Engineer: Which surface does this nanobody cover? The target is a bacterial DNA polymerase beta domain protein region.

Target sequence: MLDLSPTEQAEIREILARILPEKTEAWVFGSRATSRARRFSDLDLLIRADAPLSFGMLAELEEAFSESDLPFRVDVVDAHRISDEFRAHITAELQHFPVNAGGR

Starting nanobody: EVQLVESGGGLVQPGGSLTLSCAASGFSIRIYPVAWYRQAPGKKRELVAGITADGKAEYMDSVKGRFTISRDNAKNSVYLQMNSLRAEDTAVYYCATKYLRGPDTRRVWGQGTLVTVSS

This is the structural model for those sequences.
Amino acid sequence: MLDLSPTEQAEIREILARILPEKTEAWVFGSRATSRARRFSDLDLLIRADAPLSFGMLAELEEAFSESDLPFRVDVVDAHRISDEFRAHITAELQHFPVNAGGR
Amino acid sequence: EVQLVESGGGLVQPGGSLTLSCAASGFSIRIYPVAWYRQAPGKKRELVAGITADGKAEYMDSVKGRFTISRDNAKNSVYLQMNSLRAEDTAVYYCATKYLRGPDTRRVWGQGTLVTVSS
């Protein structure tokens, strides 16, 4: 179970859907995926689109999250830009975060 | 102790050059992407440049063509070569990475190095 309130999840989902390409997948990793988060712990998101996100798009995401009502920072990691060793470190803890759930 | 330490800042005239260094200690930088950020007085911290673990560099448009990011894993360091400096490049510059510790990750920041571009 993700350590995020329903309100927080909805705000995160709105931001991701607004900025990211349609067929983008997202996962949570780190303390909020492993039940070790404190209230203000960062949220770590792993993002995978068909191609690497542009640096401009990553900056847009960082700005949108910094301007949001979320009480914590959101760190976005592009799955196309991490090493295999980095990926191996986080793979077992990944929890899927639906971005484009139908009917919303 | 896991640290990133920036160095190389200073006062430079417009059009001048500086090289910033980001030295990692307490861990090997080899598998981590590294990014440079800057924060000018009264402004939010902004992304400047990034480099992947395998050495692929990317830049924000404001610095593209003037700045070059590189890494030297043998020296456990990342560098930012800044050329053709302008007054708007004046800021505290920070390097950062997403450090892994077992199942957890966290962003590690240096304390910053001041770059002042002034006539």

Analyst: It covers a strand surface bearing the target's acidic Asp44 and Asp75, with Phe29 nearby. Around that, target helices present Phe55, Glu62, Glu67, Glu85, Phe86 and His89, and loops supply Arg36 and Arg81. Numbering runs sequentially along each chain, without an antibody scheme. All structures here are predictions, and the binding outcomes are computed from them rather than measured. Each mutant is compared with the reference, the best design so far, and its replacements are kept only if it ranks higher.

Engineer: What happens with glutamine in place of Glu58, in the binder's CDR2?

Analyst: Predicted binding is essentially unchanged, so Glu58 stays. The glutamate lies against target Phe55 and forms a salt bridge with target Arg81. Glutamine touches both and hydrogen-bonds to the arginine, suggesting that a neutral polar partner can serve about as well here.

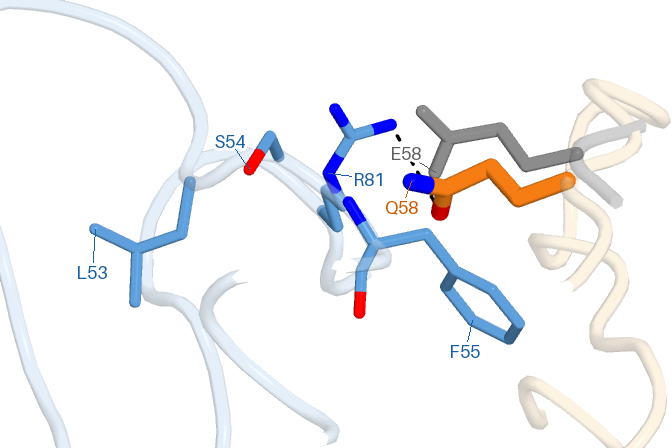
Glutamine (orange) in place of binder Glu58 (gray), with target residues including Phe55 and Arg81 in blue. In every panel, a dashed line is a polar contact in that particular model; a bond that most other predictions lack is treated as absent in the text.

Engineer: How about threonine in place of Pro33 in CDR1, with histidine in place of Leu100, glutamate in place of Asp104 and glutamine in place of Thr105 in CDR3?

Analyst: That mutant ranks lower. In the reference, Leu100 rests against target Phe86, His89 and Ile90, while Thr105 touches target Phe29 and hydrogen-bonds to Asp44. Disturbing those contacts may be costly, but the mutant cannot be placed reliably on the target, and no single replacement can be blamed.

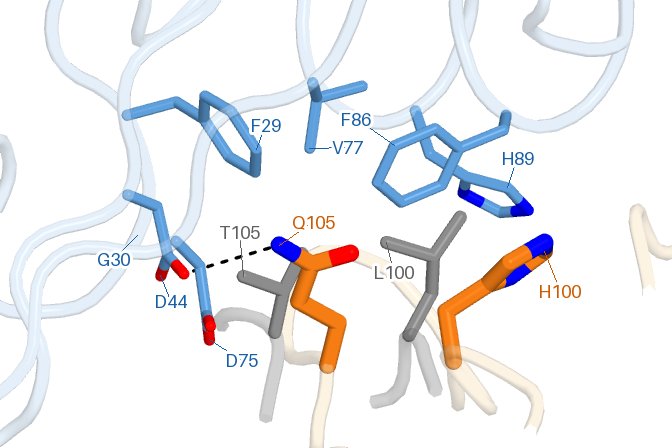
Glutamine in place of Thr105 and histidine in place of Leu100, with target Phe29, Asp44, Phe86 and His89.

Engineer: And lysine in place of Ala35, in CDR1?

Analyst: Predicted binding is improved, and Lys35 enters the reference. Alanine makes no consistent contact, whereas the long, positive lysine reaches target Glu62 to form a salt bridge. That pairing probably explains the gain, though other contacts shift too, with binder Leu47 now meeting target Ala59.

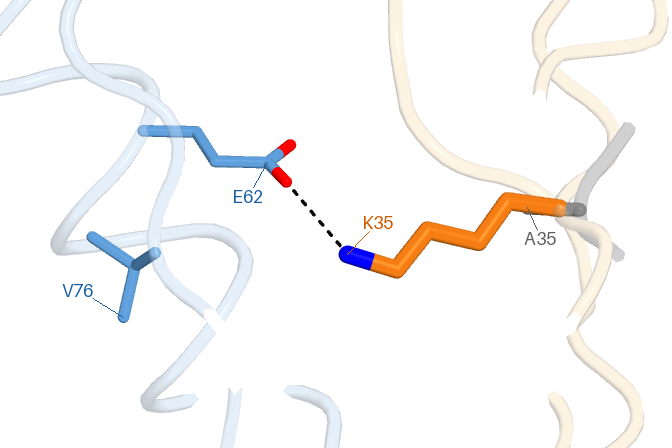
Lysine in place of Ala35, with target Glu62 and Val76.

Engineer: What about serine in place of Arg30 and glycine in place of Ile31 in CDR1, aspartate in place of Glu58, and leucine in place of Lys98 in CDR3?

Analyst: Computed binding goes down. The CDR1 replacements give up a salt bridge and packing with target Glu85, while Asp58 preserves the bridge to target Arg81. Leu98 trades salt bridges with target Asp42, Asp44 and Asp75 for nonpolar contact with Phe29 and Phe86. This mutant alone cannot separate those effects.

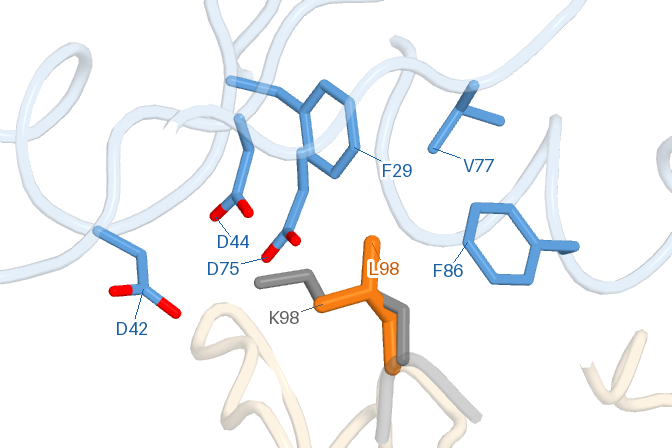
Leucine in place of Lys98, with target Phe29, Asp42, Asp44, Asp75 and Phe86.

Engineer: What does tryptophan in place of Leu100 do?

Analyst: It is expected to enhance affinity, and it is carried forward. Like leucine, it lies against target Phe86 and His89, but it exchanges contact with Ile90 for Glu85 and adds a backbone hydrogen bond to His89. The broad ring plausibly suits this aromatic patch, enough to outweigh the contacts that binder Arg30 and Ile31 lose with target Glu85 and Ser83.

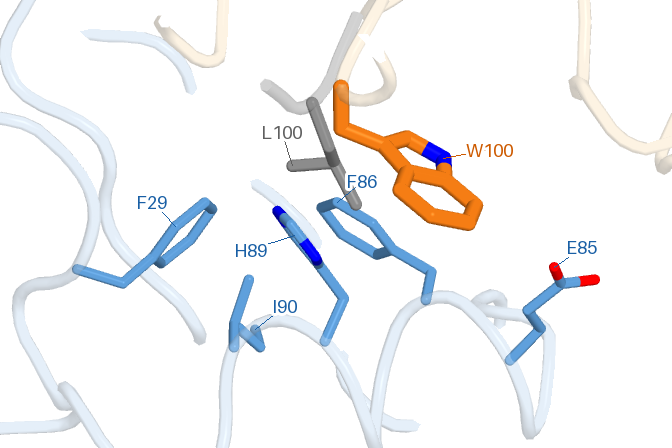
Tryptophan in place of Leu100, with target Glu85, Phe86, His89 and Ile90.

Engineer: Suppose we have aspartate in place of Gly50 in CDR2, plus serine in place of Trp100, arginine in place of Asp104 and methionine in place of Arg107 in CDR3?

Analyst: The modelled interaction gets much weaker, with no trustworthy bound arrangement to inspect. The replacements remove the tryptophan ring and the charge pairings of binder Asp104 with target Arg36 and binder Arg107 with target Asp75. Any of these losses could matter, as could the new charge near target Phe55.

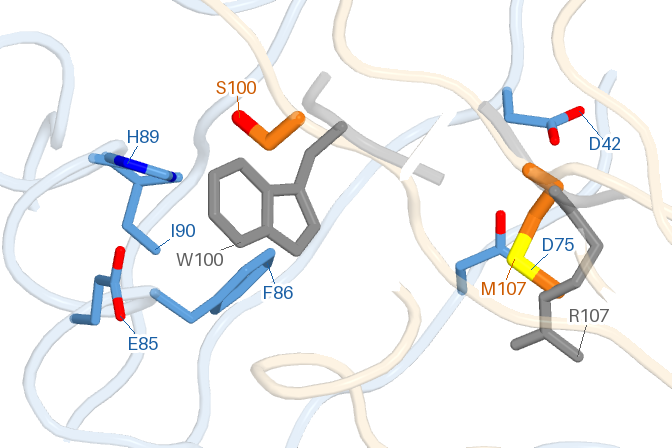
Serine in place of Trp100 and methionine in place of Arg107, with target Asp75, Phe86 and His89.

Engineer: What about leucine in place of Lys98 on its own?

Analyst: This mutant ranks higher and becomes the reference. The lysine's salt bridges to target Asp44 and Asp75 give way to contact with Phe29, and binder Arg107 settles against target Asp75. Burying a charge means stripping away its water, a cost those bridges may not repay. The earlier loss with Leu98 therefore probably reflects its accompanying replacements or the different background.

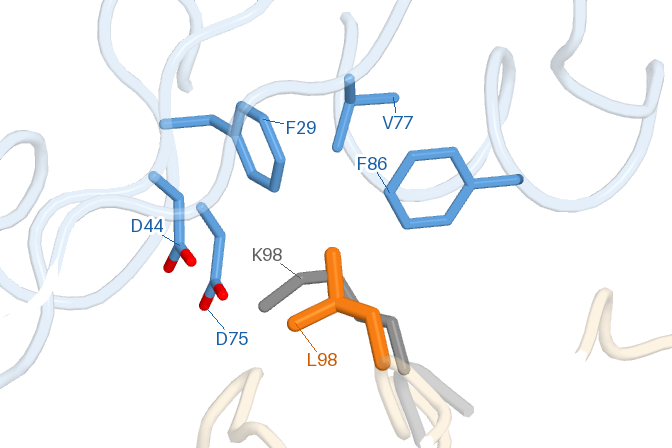
Leucine in place of Lys98, with target Phe29, Asp44 and Asp75.

Engineer: And phenylalanine in place of Trp100?

Analyst: Predicted binding is reduced. Phenylalanine still meets target Phe86 and His89 but lacks the backbone hydrogen bond to His89. Binder Arg30 and Ile31 regain their contacts without making up the difference. An aromatic ring alone seems insufficient, and tryptophan's size or shape may matter.

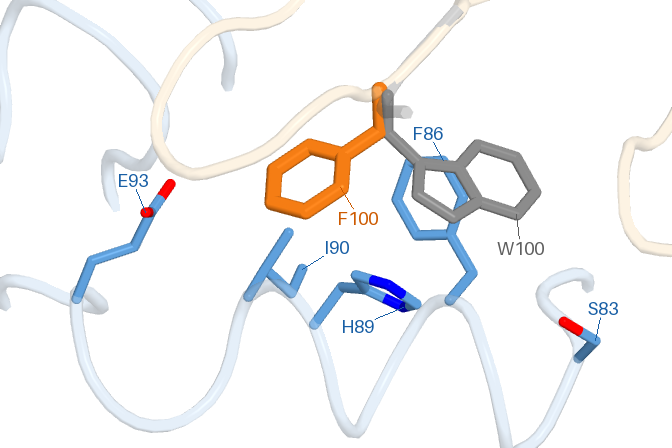
Phenylalanine in place of Trp100, with target Phe86 and His89.

Engineer: How does the binder fare with serine in place of Pro33, isoleucine in place of Gly50, lysine in place of Tyr59 in CDR2, and valine in place of Thr105?

Analyst: Computed binding goes up, and all four join the reference. Ser33 gains a hydrogen bond to the backbone of target Arg81. Ile50 sits against target Phe55, and Val105 against target Phe29 and Asp44, where their predecessors only graze the surface. Lys59, like the tyrosine, hardly reaches the target. Closer nonpolar packing may help, although binder Glu58 and Met60 lose some contacts, and the credit belongs to the set.

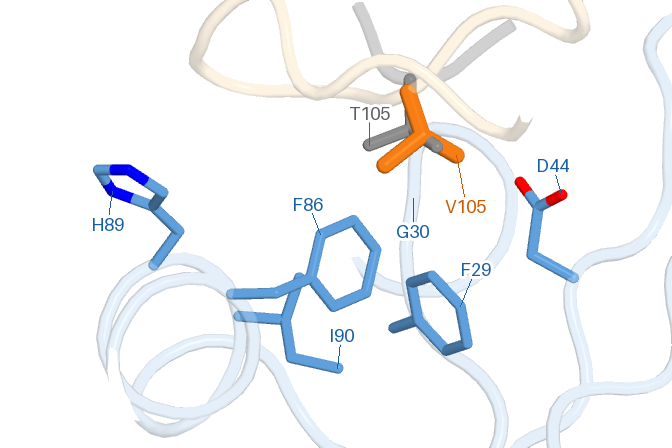
Valine in place of Thr105, with target Phe29 and Asp44.

Engineer: In this background, what comes of lysine in place of Leu98?

Analyst: It is expected to reduce affinity. Lysine forms salt bridges with target Asp42, Asp44 and Asp75 but loses leucine's contact with Phe29 and Phe86. The comparison agrees in both directions: this site appears to prefer a nonpolar side chain despite the surrounding acids.

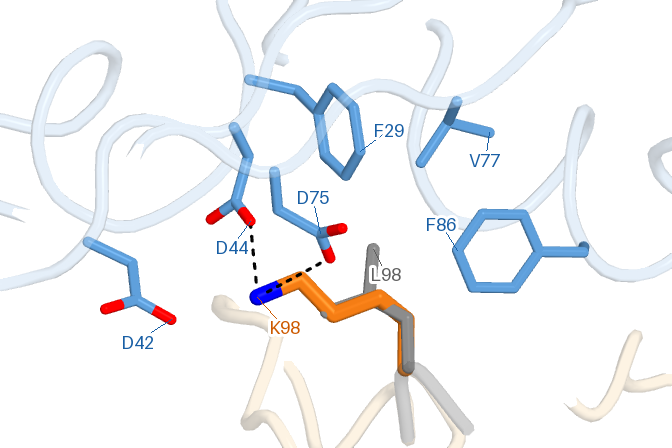
Lysine in place of Leu98, with target Phe29, Asp42, Asp44, Asp75 and Phe86.

Engineer: What about tyrosine in place of Pro103, in CDR3?

Analyst: The mutant ranks lower. Both residues lie against target Arg36 and make a backbone hydrogen bond to it, so the contacts do not explain the drop. Proline's rigidity may help hold the loop in shape.

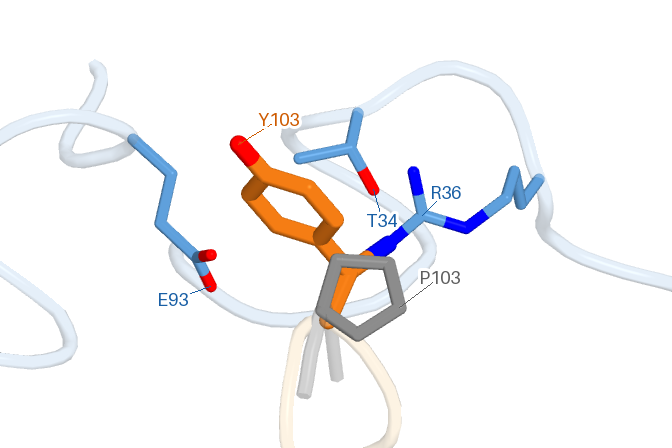
Tyrosine in place of Pro103, with target Thr34, Arg36 and Glu93.

Engineer: And aspartate in place of Val105?

Analyst: The modelled interaction gets weaker. Aspartate gives up valine's packing against target Phe29 and Asp44, and instead touches and hydrogen-bonds to Ser31. A negative charge is probably a poor match for a spot between an aromatic ring and another acid.

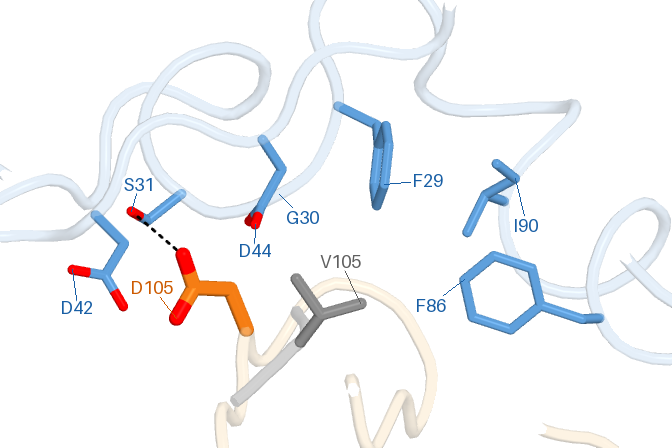
Aspartate in place of Val105, with target Phe29, Ser31 and Asp44.

Engineer: What does glutamate in place of Pro103 give?

Analyst: Computed binding goes down. Glutamate keeps the backbone hydrogen bond to target Arg36 and swaps proline's packing for a salt bridge with it. Elsewhere the contacts rearrange, with losses at binder Arg30, Tyr32 and Val105. As with tyrosine, the result fits a role for proline in shaping the loop.

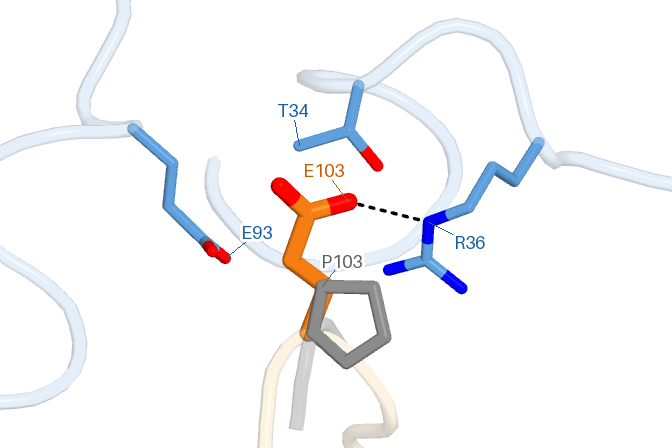
Glutamate in place of Pro103, with target Thr34, Arg36 and Glu93.

Engineer: How about alanine in place of Ser33?

Analyst: It ranks about level, so Ser33 stays. Alanine lacks the hydroxyl that bonds to the backbone of target Arg81 and only brushes that residue. The hydrogen bond apparently contributes little.

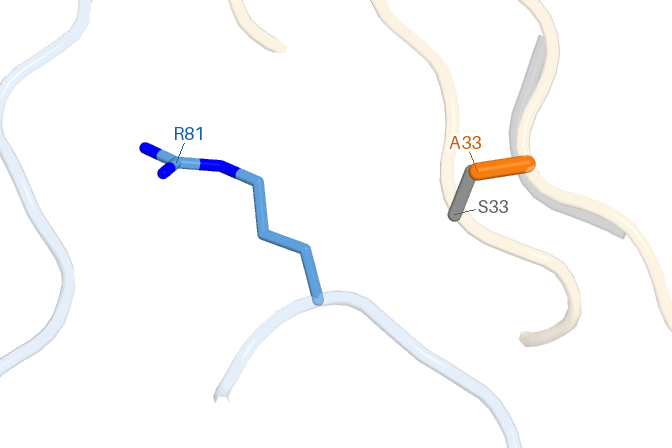
Alanine in place of Ser33, with target Arg81.

Engineer: And proline in place of Lys59?

Analyst: Predicted binding is greatly reduced, and the mutant's position on the target is uncertain. Lys59 only skims target Phe55, so lost contact is an unlikely cause. Proline restricts the backbone and removes its amide hydrogen, which could distort this part of the nanobody.

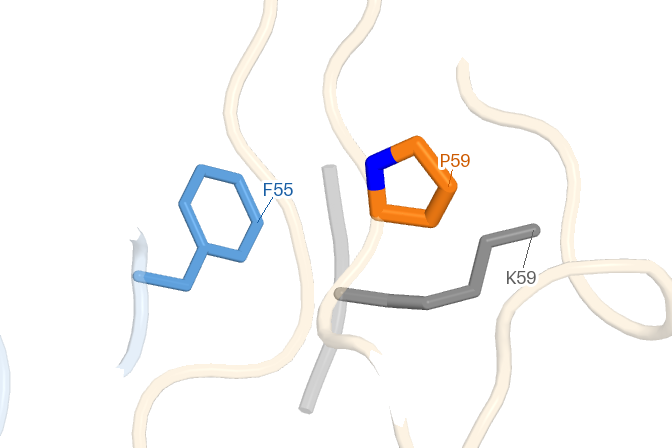
Proline in place of Lys59, with target Phe55.

Engineer: What happens with leucine in place of Lys35, serine in place of Thr52 in CDR2, tryptophan in place of Lys59 and asparagine in place of Trp100?

Analyst: That mutant ranks far lower. Leu35 loses the salt bridge to target Glu62, and Ser52 loses threonine's contact with target Arg81. Trp59 remains marginal to the interface. Asn100 still touches target Phe86 and His89, even adding a backbone hydrogen bond to the latter, but offers much less surface. Earlier single replacements point to positions 35 and 100, though their shares here are unknown.

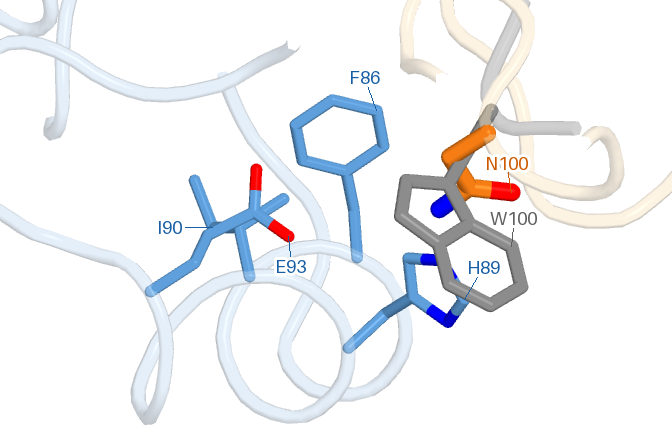
Asparagine in place of Trp100, with target Phe86 and His89.

Engineer: What about phenylalanine in place of Leu98?

Analyst: Computed binding falls sharply. The ring keeps leucine's contacts with target Phe29, Asp75 and Phe86 and adds Asp44 and Val77. Meanwhile binder Tyr32 loses target Phe86, and binder Val105 loses target Asp44. The larger, stiffer side chain may crowd its neighbours out, so touching more of the target need not mean fitting it better.

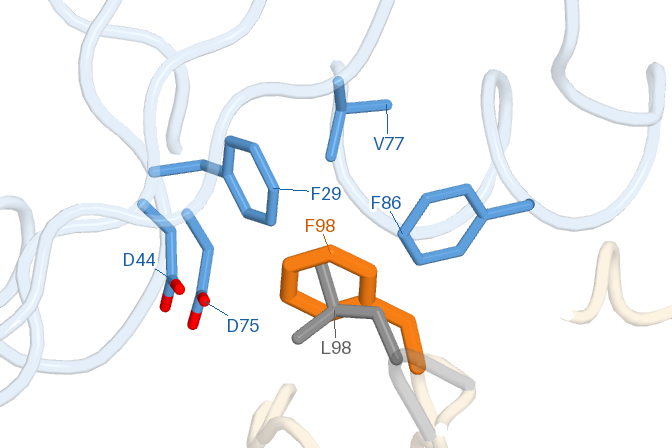
Phenylalanine in place of Leu98, with target Phe29, Asp44, Asp75, Val77 and Phe86.

Engineer: And threonine in place of Arg30?

Analyst: The modelled interaction holds about steady, and the reference keeps Arg30. Threonine has no lasting contact to replace the salt bridge with target Glu85, so that bridge seems dispensable.

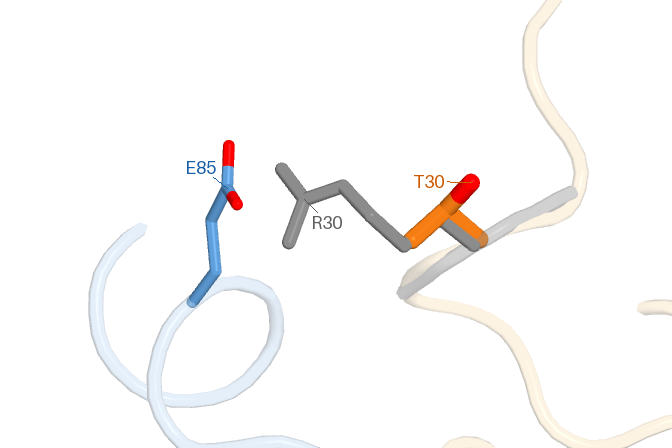
Threonine in place of Arg30, with target Glu85.

Engineer: What does arginine in place of Val105 do?

Analyst: It is expected to reduce affinity greatly. Arginine still touches target Phe29 and extends to a hydrogen bond with His89 and a salt bridge with Glu93. However, the packing against target Asp44 goes, and binder Tyr32 loses target Phe86. Taken with the aspartate result, this suggests that the site suits a compact, uncharged side chain.

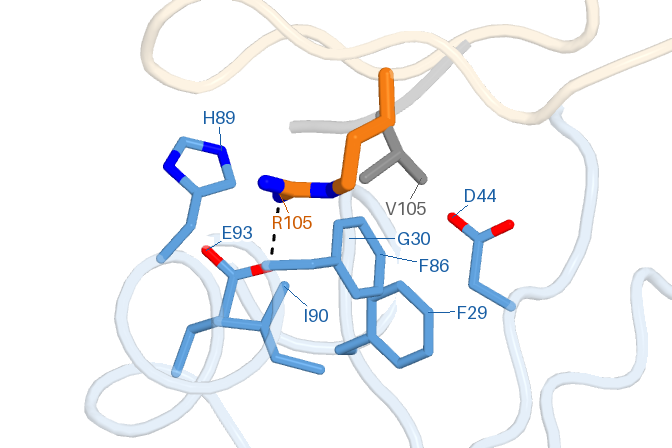
Arginine in place of Val105, with target Phe29, Asp44, His89 and Glu93.

Engineer: Which design comes out best overall?

Analyst: The reference carrying Ser33, Lys35, Ile50, Lys59, Leu98, Trp100 and Val105. It ranks far above the starting nanobody, and its interface is predicted with confidence.

Its sequence: EVQLVESGGGLVQPGGSLTLSCAASGFSIRIYSVKWYRQAPGKKRELVAIITADGKAEKMDSVKGRFTISRDNAKNSVYLQMNSLRAEDTAVYYCATLYWRGPDVRRVWGQGTLVTVSS

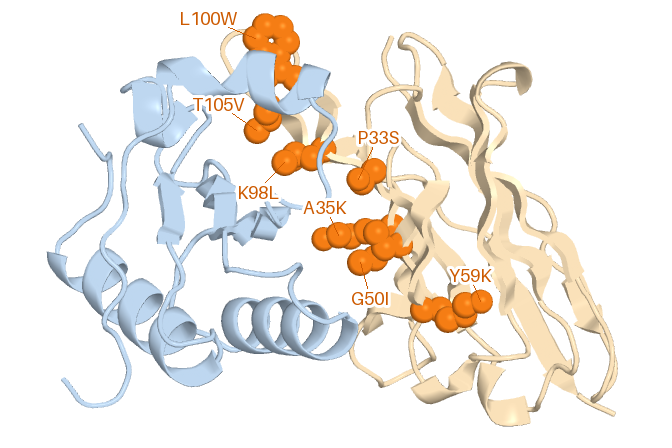
The whole final complex, with the target pale blue, the binder pale orange and side chains that differ from the start as orange spheres.

Engineer: So what does this target want from a binder?

Analyst: The predictions favor well-fitted nonpolar side chains in CDR3. That means leucine at 98 against target Phe29 and Phe86, tryptophan at 100 against target Phe86 and His89, and a small residue such as valine at 105 against target Phe29 and Asp44. They also favor proline at 103 beside target Arg36, and a positive lysine at 35 to reach target Glu62.

In the best model, binder Leu47, Ile50 and Met60 cover target Phe55, while binder Asp104 and Arg107 pair with target Arg36 and Asp75, though no mutant isolates their contributions. Binder positions 30, 33 and 58 each tolerate the single replacement tried there.

The predictions argue against lysine or a bulky ring at 98, a smaller side chain at 100, either charge at 105, giving up Pro103, and proline at 59. Above all, they disfavor trading snug CDR3 packing for a salt bridge just because an opposite charge lies nearby.